The target is bacterial adenylyl-sulfate kinase: MSNIFRYNFNISKADRQRIHKHKAFLVLFTGLSCSGKSSIANALELKLNHLNVSTYTLDGDNIRLGISNDLGFSAEDRTENVRRIAEIGNLFIDAGVVTLACFVSPYIKDRDNVKKIVGHDNYIEIFVNTSLEECERRDTKGLYKKARKGEIKNMTGISAPYEIPVSPDLEIDTVKDSIDKSVDKIFKLLEKKLYE

The starting binder is a nanobody, numbered sequentially along its chain: QVQLQESGGGLVQPGGSLRLSCAASGLTRPAIAMSWYRQAPGKERELVATTALNGRKKQYADSVKGRFTISRDNAKNTVSLQMNSLKPEDTAVYYCNLEYLRSNVEYSYWGQGTQVTVSS

Modelled complex:
């Protein structure tokens, strides 16, 4: 980096946020594989869209098929994939787009690296807290059953660890709260950051 | 349902070569990683080689580097292992493994294995 010069463009993130009429940041959803993360994230994105908030959801499957198609599932490759997702998210945030990321991200160190890359003020962590027992009870697709038979690799809570967030910005109790109630709680949190 | 069919195993003299092949059927999306593992009698299954979707980044066990080459053909959903300069220590059942990601769940499928025996 020592022989690379930074060019200061006239249009900034603040200018793009002015056009969008809201601020931008990353919302990371974390929790066990069957916790309901994707359902809540999808419902939130729909609500934000109806309110004219510009959003984009970073989908781990699509990242693996495209930008990360040179990566496998080694520990080194998993860490590199998370780094790439964070860097992509940082570009969307700079473009003024509220970015949703919905992936398991079982390790605190990896989530901390996302926070470091996008910046502490641009990172909102939503912990979708569904216990392992409840995930297994809900197991409508048989994913936990398949994991216990060895058909699914690295299922969190079964064959891989999941490190509970230390200080999430919001914790969702999926037993107590419906998807709609969960979205309402998340939106109240985001509304403050969107329109400051 | 995903199924893996392995071929190419057999008996070979030390210094010889074999080519293993594995064809996958029932895929609805590309495999993220395709790999070869092996298990010798009394030992745990070990990774031999793995390759990612674009086929350029490959990883090998130290014991086979320079002798084995993994390759994949995404159009045919096949992965191959070219095994050169075979040694008696390479004697094992070789297993094809395929991994893909769907909705943040990592699926892993295994073939039934093919025997490779390196003996005088």
């Amino acid at each position: 980096m020592s022989n690379i010069f930074r060019y200061n463009f006239n249009i900034s993130k603040a200018d793009r946020q002015r056009i969008h009429k809201h601020k931008a940041f990353l919302v990371l959803f974390t929790g066990l594989s069957c916790s309901g993360k994707s359902s809540i994230a999808n419902a939130l994105e729909l609500k934000l869209n109806h309110l004219n908030v510009s959003t984009y959801t970073l989908d781990g499957d699509n990242i693996r098929l495209g930008i990360s198609n040179d990566l496998g599932f080694s520990a080194e490759d998993r860490t590199e994939n998370v780094r790439r997702i964070a860097e992509i998210g940082n570009l969307f945030i700079d473009a003024g787009v509220v970015t949703l990321a919905c992936f398991v991200s079982p390790y605190i160190k990896d989530r901390d690296n996302v926070k470091k890359i996008v910046g502490h003020d641009n990172y909102i962590e939503i912990f979708v807290n569904t216990s392992l027992e409840e995930c297994e009870r809900r197991d409508t697709k048989g994913l936990y059953k398949k994991a216990r038979k060895g058909e699914i690799k690295n299922m969190t809570g079964i064959s891989a660890p999941y490190e509970i967030p230390v200080s999430p910005d919001l914790e969702i109790d999926t037993v107590k709260d419906s998807i709609d109630k969960s979205v309402d709680k998340i939106f109240k949190l985001l509304e403050k950051k969107l329109y400051e | 349902q995903v199924q893996l069919q392995e071929s190419g195993g057999g008996l070979v003299q030390p210094g010889g070569s074999l080519r293993l092949s594995c064809a996958a059927s029932g895929l609805t999306r590309p495999a993220i990683a395709m790999s070869w593992y092996r298990q010798a009698p009394g030992k745990e299954r070990e990774l031999v080689a793995t390759t990612a979707l674009n086929g350029r980044k490959k990883q090998y066990a130290d014991s086979v580097k320079g002798r084995f080459t993994i390759s994949r053909d995404n159009a045919k959903n096949t992965v191959s292992l070219q095994m050169n300069s075979l040694k008696p220590e390479d004697t094992a059942v070789y297993y094809c493994n395929l991994e893909y990601l769907r909705s943040n769940v990592e699926y892993s499928y295994w073939g039934q294995g093919t025997q490779v025996t390196v003996s005088s």

Every structure and binding outcome described here comes from computation rather than measurement.

## Variant 1: CDR3

Mutating the binder with Glu99Arg and Ser108Asn lowers predicted affinity relative to the starting design. Glu99 forms a salt bridge with the target's Lys153, while arginine loses it and brings positive charge near the target's Arg78. Asn108 adds a hydrogen bond to the target's Gly150 backbone, but the charge reversal may outweigh it. Neither mutation is kept.

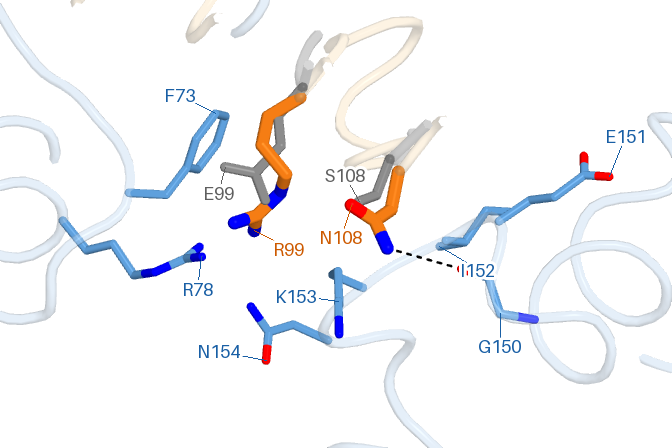
Glu99Arg and Ser108Asn near the target's Arg78, Gly150 and Lys153, with old side chains in gray, new ones in orange and target residues in blue. Each close-up shows one of several predicted models, with close polar atoms joined by dashes; some don't hold up in repeat predictions, and the text doesn't count them.

## Variant 2: CDR1 and CDR3

Pro30Tyr with Ser103Lys ranks worse and is dropped. Pro30 rests against the target's Leu65, whereas tyrosine finds no stable contact. Lys103 preserves a backbone hydrogen bond to the target's Asp61 but sits near the like-charged Lys141. Either change could be responsible.

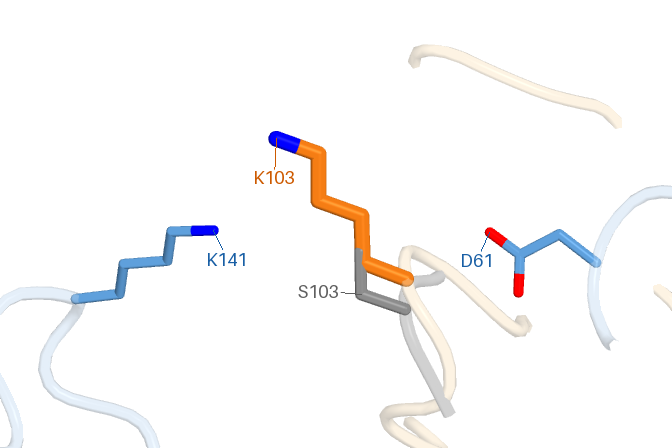
Ser103Lys with the target's Asp61 and Lys141.

## Variant 3: CDR3

The calculation disfavors Ser103Gly plus Tyr107Leu, so the starting design stays. Gly103 still bonds through its backbone to the target's Asp61, and Leu107, like the tyrosine, lies against the target's Ile152. The contacts don't explain the decline, though glycine may loosen the loop.

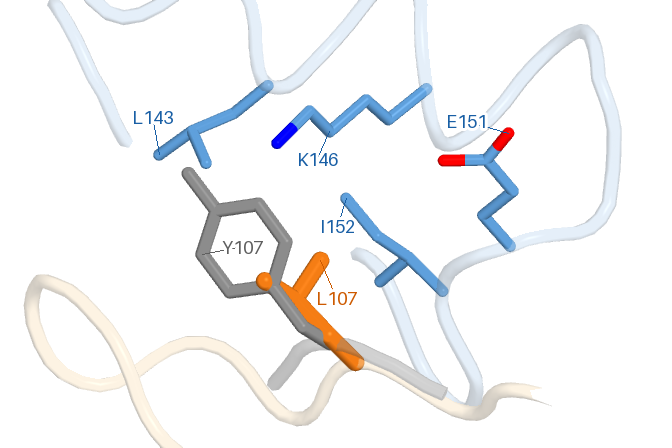
Tyr107Leu beside the target's Leu143 and Ile152.

## Variant 4: CDR3

Ser103Asp and Asn104Gly leave predicted affinity about the same and are not adopted. Asp103 gains a salt bridge with the target's Lys141 but puts negative charge beside its Asp61. Gly104 gives up asparagine's hydrogen bond to the target's Cys102 backbone. Both positions keep their backbone bonds to Asp61, and the gains and losses may simply cancel.

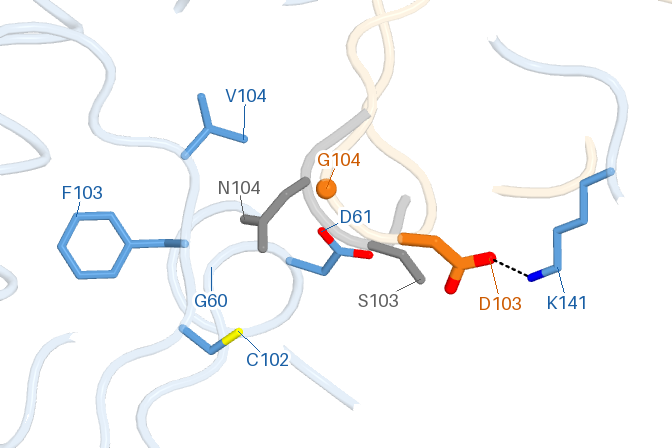
Ser103Asp and Asn104Gly with the target's Asp61, Cys102 and Lys141.

## Variant 5: CDR2

With Ala52Leu and Leu53Ile, the modelled interface improves, making this the best design so far. Ala52 touches the target's Asp70 and Leu71, and the longer leucine also reaches Gly72. Ile53 stays against the target's Leu65 and Asn69, though the backbone hydrogen bond to Asn69 goes, as does a salt bridge from the binder's Lys57 to the target's Asp77. Fuller packing along this target loop plausibly compensates.

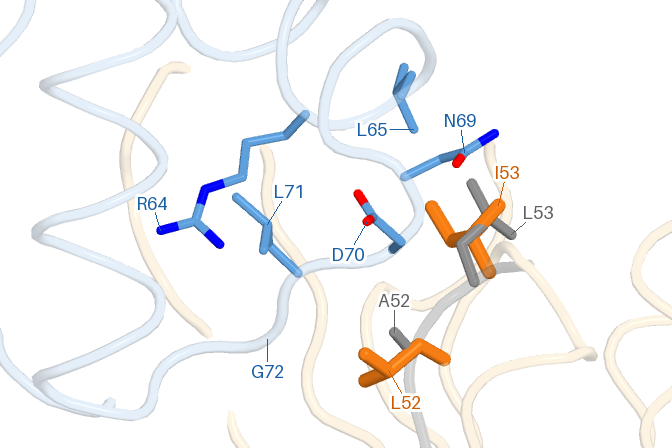
Ala52Leu and Leu53Ile against the target's Leu65 and its Asn69 to Gly72 loop.

## Variant 6: CDR2 and CDR3

Ile53Tyr with Glu106Ser ranks far worse and is discarded. The binder can no longer be placed reliably, so its new contacts are unknown. Serine cannot reproduce Glu106's salt bridge with the target's Arg78, and tyrosine may be too bulky where Ile53 meets the target's Leu65 and Asn69.

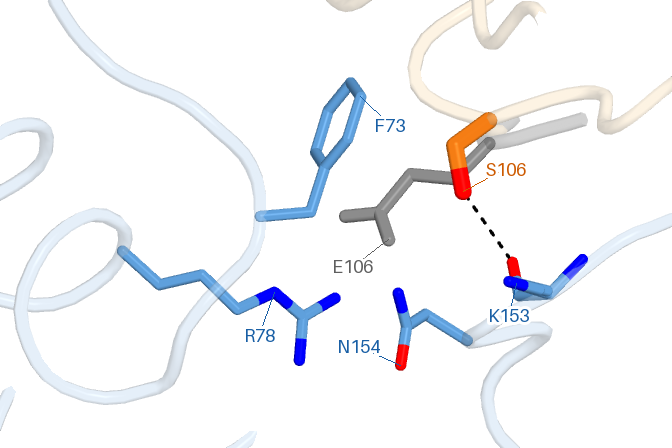
Glu106Ser with the target's Phe73, Arg78, Lys153 and Asn154.

## Variant 7: CDR3

Predicted affinity is much lower with Tyr100Lys and Glu106Asp, and neither is retained. The binding pose again becomes uncertain. Aspartate keeps the negative charge but may be too short to reach the target's Arg78. Tyr100 only grazes the target's Phe73, yet it could help support the binder's loop.

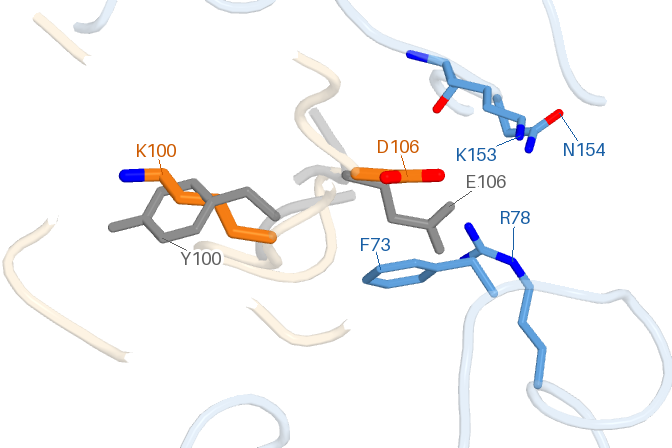
Tyr100Lys and Glu106Asp near the target's Phe73 and Arg78.

## Variant 8: CDR1 and CDR2

Arg29His, Ile32Phe and Ile53Met are strongly disfavored by the calculation and set aside. No dependable pose emerges. Histidine, usually neutral, is a poor substitute in Arg29's salt bridge with the target's Asp61. The other mutations replace compact, branched side chains that sit against the target's Phe73 (Ile32) and Leu65 (Ile53).

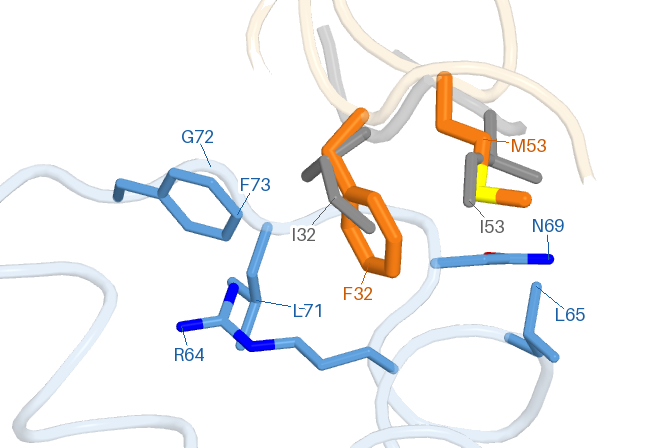
Ile32Phe and Ile53Met with the target's Leu65, Asn69 and Phe73.

## Variant 9: CDR3

Under Tyr100Arg, Asn104Gly and Glu106Thr, the modelled interface deteriorates sharply, and all are dropped. Thr106 keeps the backbone bond to the target's Lys153 but loses the Arg78 salt bridge and Asn154 hydrogen bond. Arg100 makes no lasting contact, and the binder's Arg29 loses its salt bridge with the target's Asp61. Gly104 already appeared in a neutral variant, making it a less likely cause.

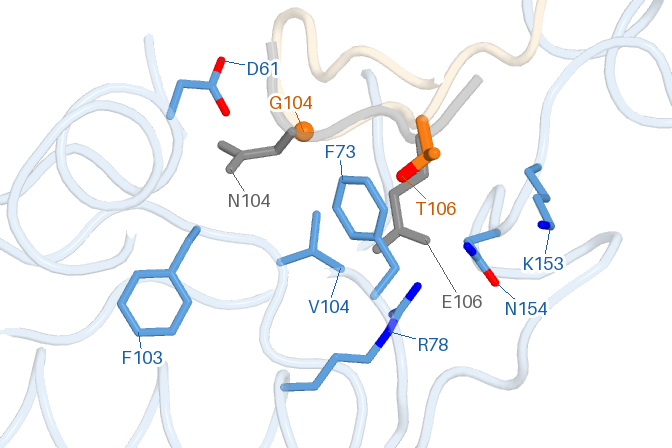
Asn104Gly and Glu106Thr with the target's Asp61, Arg78 and Asn154.

## Variant 10: CDR2 and CDR3

Gly55Pro with Ser103Lys is favored by the calculation and becomes the best design so far. Position 55 has no persistent target contact either way, but proline may stiffen CDR2, where Asn54 regains a hydrogen bond to the target's Asn69. Lys103 keeps the backbone bond to the target's Asp61, again near Lys141. Since this lysine also appeared in variant 2, it seems tolerated, with the outcome depending on accompanying changes.

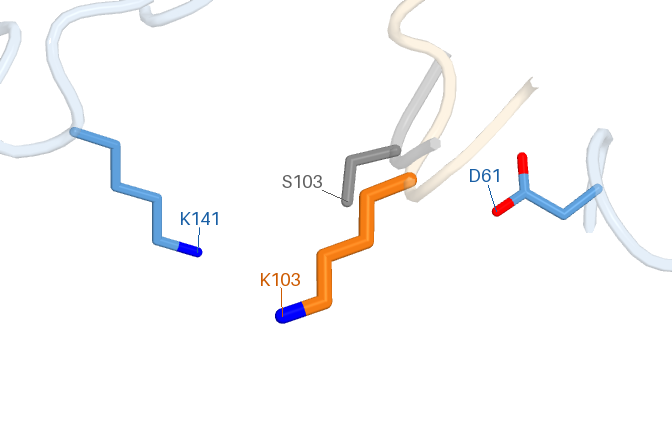
Ser103Lys beside the target's Asp61 and Lys141.

## Variant 11: all three CDRs

Combining Ile32Phe, Asn54Tyr and Tyr107Phe gives much lower predicted affinity, so none carries forward. The pose is too uncertain to read. Tyrosine removes the small amide with which Asn54 fits against the target's Asn69 and Asp70, and phenylalanine adds bulk where Ile32 meets the target's Phe73. Position 107, previously against the target's Leu143 and Ile152, loses only a hydroxyl.

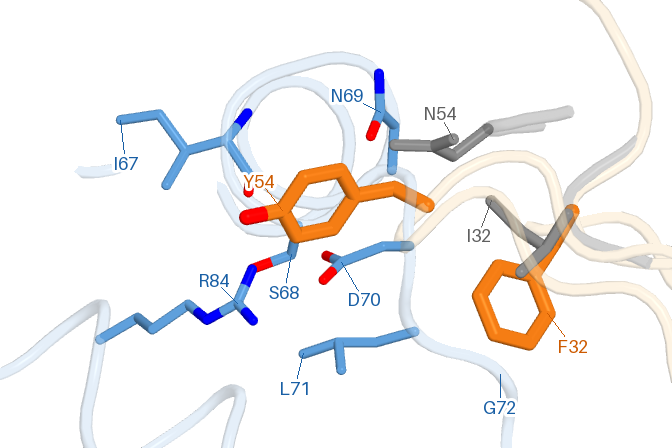
Ile32Phe and Asn54Tyr near the target's Asn69, Asp70 and Leu71, with the variant laid onto the earlier design's pose.

## Variant 12: CDR1 and CDR2

Ile32Tyr, Leu52Pro and Asn54Thr rank far worse and are abandoned. Without a trustworthy pose, the cause is open. Proline could distort CDR2 and undo Leu52's packing along the target's Asp70 to Gly72, while threonine may miss Asn54's hydrogen bond to the target's Asn69. Position 32 once more carries an aromatic ring.

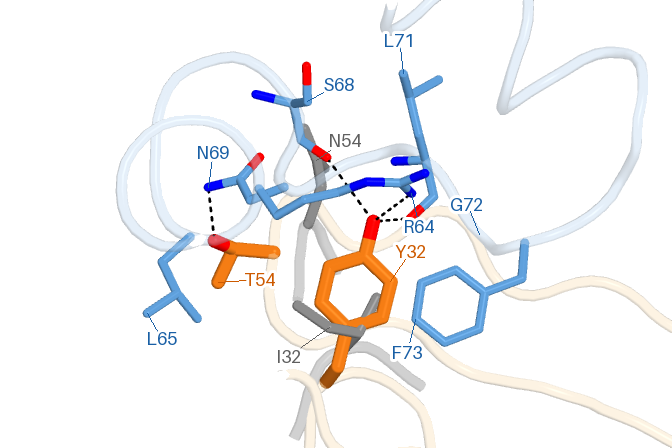
Ile32Tyr and Asn54Thr with the target's Leu65, Asn69 and Phe73.

## Variant 13: CDR2 and CDR3

Predicted affinity is higher with Arg56Ser, Arg102Tyr and Val105Ile, giving a new best design so far. Position 56 still lacks a stable target contact, 102 still just brushes the target's Asp61, and Ile105 takes over valine's place against the target's Ile152. Nearby, the binder's Asn104 and Glu106 gain backbone hydrogen bonds to the target's Asn154, and Lys103 no longer sits close to the target's Lys141. CDR3 may be seated better, though no single mutation can be credited.

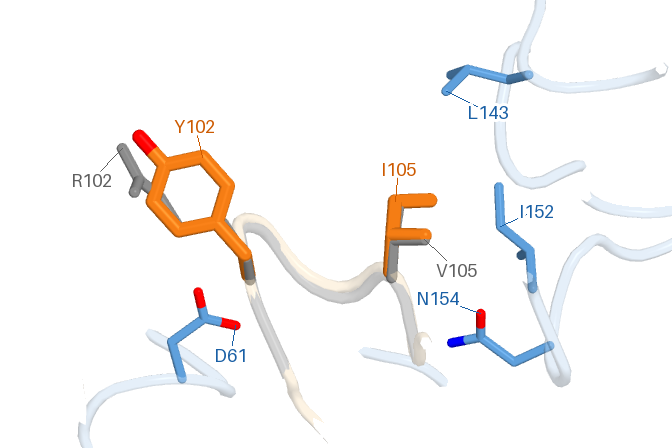
Arg102Tyr and Val105Ile with the target's Asp61, Ile152 and Asn154.

## Variant 14: CDR3

The modelled interface deteriorates with Leu101Tyr and Ile105His, which are not kept. Tyr101 extends leucine's contacts with the target's Asp61 and Arg64 to Gly60 and Phe73, and His105 adds a hydrogen bond to the target's Ser33. However, the newly gained backbone bonds to the target's Asn154 disappear, suggesting that the larger residues shift the loop.

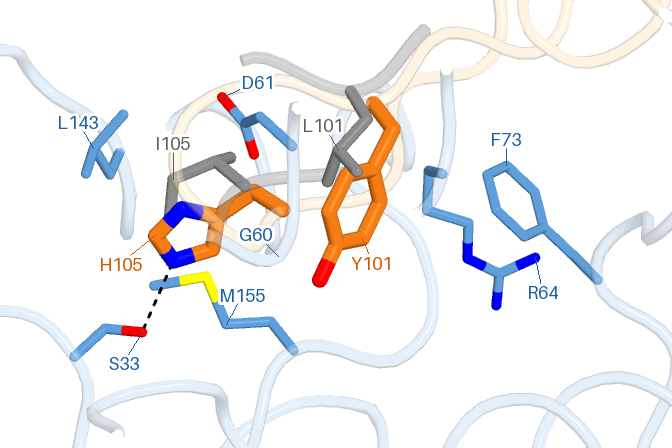
Leu101Tyr and Ile105His among the target's Ser33, Asp61, Arg64 and Phe73.

## Variant 15: CDR1 and CDR3

The calculation strongly disfavors Ile32Phe with Tyr109Ile, and both are dropped. Phe32 keeps isoleucine's contacts with the target's Arg64 and Phe73 and adds Leu65, while Ile109, replacing a tyrosine with no stable contact, skims the target's Glu151. These contacts don't explain the decline. Still, every variant with an aromatic at 32 has ranked far worse, hinting at a poor fit.

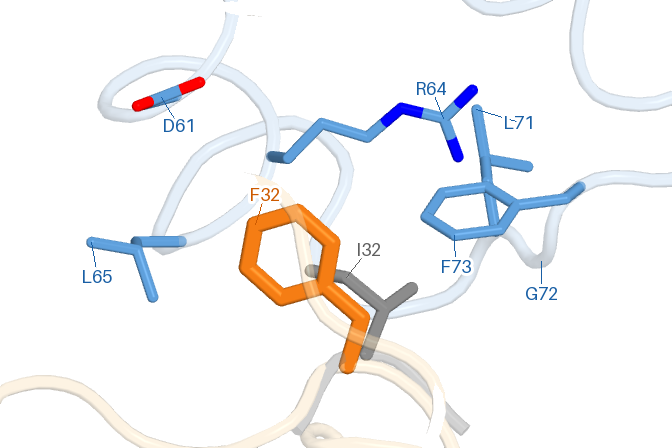
Ile32Phe with the target's Arg64, Leu65 and Phe73.

## Variant 16: CDR3

Ile105Asn plus Tyr107Phe lowers predicted affinity and is passed over. Both positions still touch the target's Ile152, and Phe107 also reaches Leu143. Polar asparagine is probably a poorer partner for Ile152, and the binder's backbone bonds to the target's Asn154 vanish again.

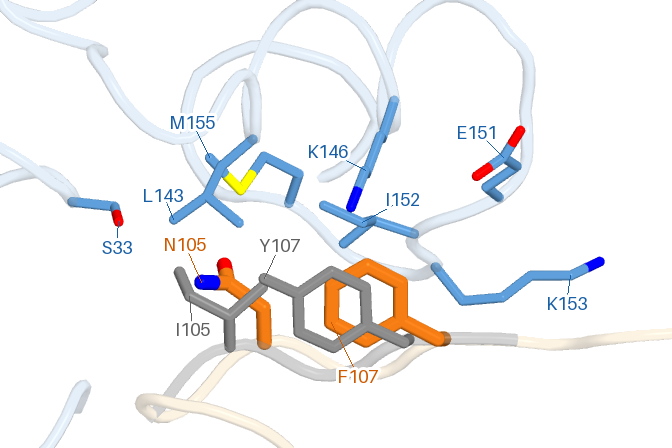
Ile105Asn and Tyr107Phe beside the target's Leu143 and Ile152.

## Variant 17: all three CDRs

Ile32Val, Leu52Ile and Glu99Met rank worse, leaving the best design so far unchanged. The shorter Val32 loses the target's Arg64, and Ile52 no longer reaches its Gly72. Met99 keeps contact with the target's Phe73 and adds Lys153, but the backbone bonds to Asn154 are lost. Thinner packing at 32 and 52 may contribute.

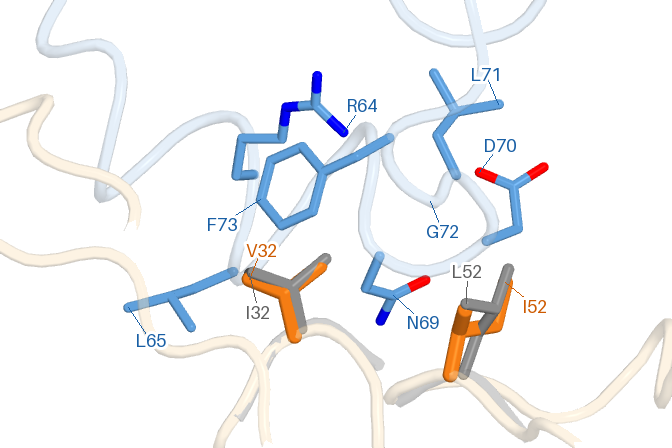
Ile32Val and Leu52Ile with the target's Arg64, Gly72 and Phe73.

## Variant 18: CDR3

Leu101Arg, Tyr102Phe and Glu106Tyr make the modelled interface much worse and are discarded. Arg101 forms a salt bridge with the target's Asp61 but approaches the like-charged Arg64, where leucine simply packed. Phe102 remains at the margin. Tyr106 still lies against the target's Phe73 but forfeits the Arg78 salt bridge, plausibly a major cost.

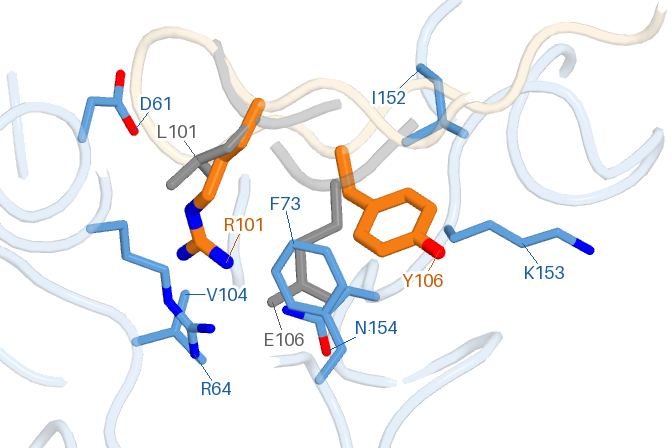
Leu101Arg and Glu106Tyr with the target's Asp61, Arg64 and Phe73.

## The resulting design

Variant 13 is the overall best, ranking far better than the start with a confidently predicted interface. It carries Ala52Leu, Leu53Ile, Gly55Pro, Arg56Ser, Arg102Tyr, Ser103Lys and Val105Ile.

Its sequence is: QVQLQESGGGLVQPGGSLRLSCAASGLTRPAIAMSWYRQAPGKERELVATTLINPSKKQYADSVKGRFTISRDNAKNTVSLQMNSLKPEDTAVYYCNLEYLYKNIEYSYWGQGTQVTVSS

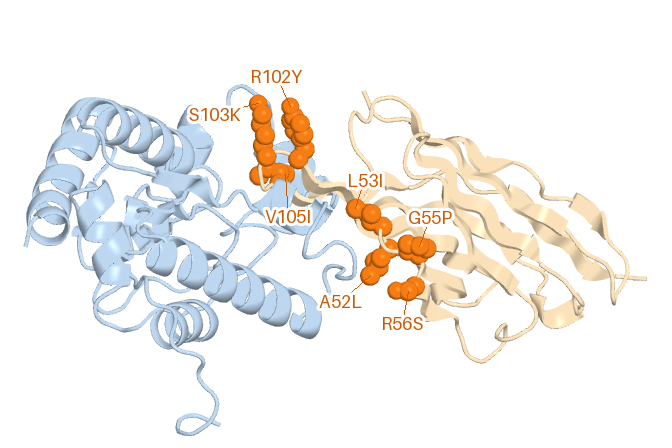
The whole final complex, with the target in pale blue, the binder in pale orange and side chains that differ from the start as orange spheres.

## What this target wants

The predictions favor moderately sized aliphatic side chains on the binder: Ile32 against the target's Arg64 and Phe73, Leu101 against Asp61 and Arg64, and Ile105 against Ile152. In CDR2, they favor Leu52 and Ile53 along the target's Leu65 and Asn69 to Gly72 loop, with a small, polar Asn54 beside them.

The preferred designs also retain charge pairs from the binder's Glu106 to the target's Arg78 and from its Arg29 to the target's Asp61. Backbone hydrogen bonds fasten CDR3: binder positions 103 and 104 to the target's Asp61, 104 and 106 to Asn154, 106 to Lys153, and 108 to Glu151. Tyr107 adds packing on the target's Ile152, while position 103 appears tolerant of different side chains.

Because mutations always came in groups, individual preferences remain inferences. The calculations argue most consistently against replacing Glu106 or putting an aromatic at 32. They also discourage arginine at 99 or 101, near the target's own arginines, and polar residues at 105. Extra contacts do not appear worthwhile when they come at the expense of the loop's backbone bonds to the target's Asn154.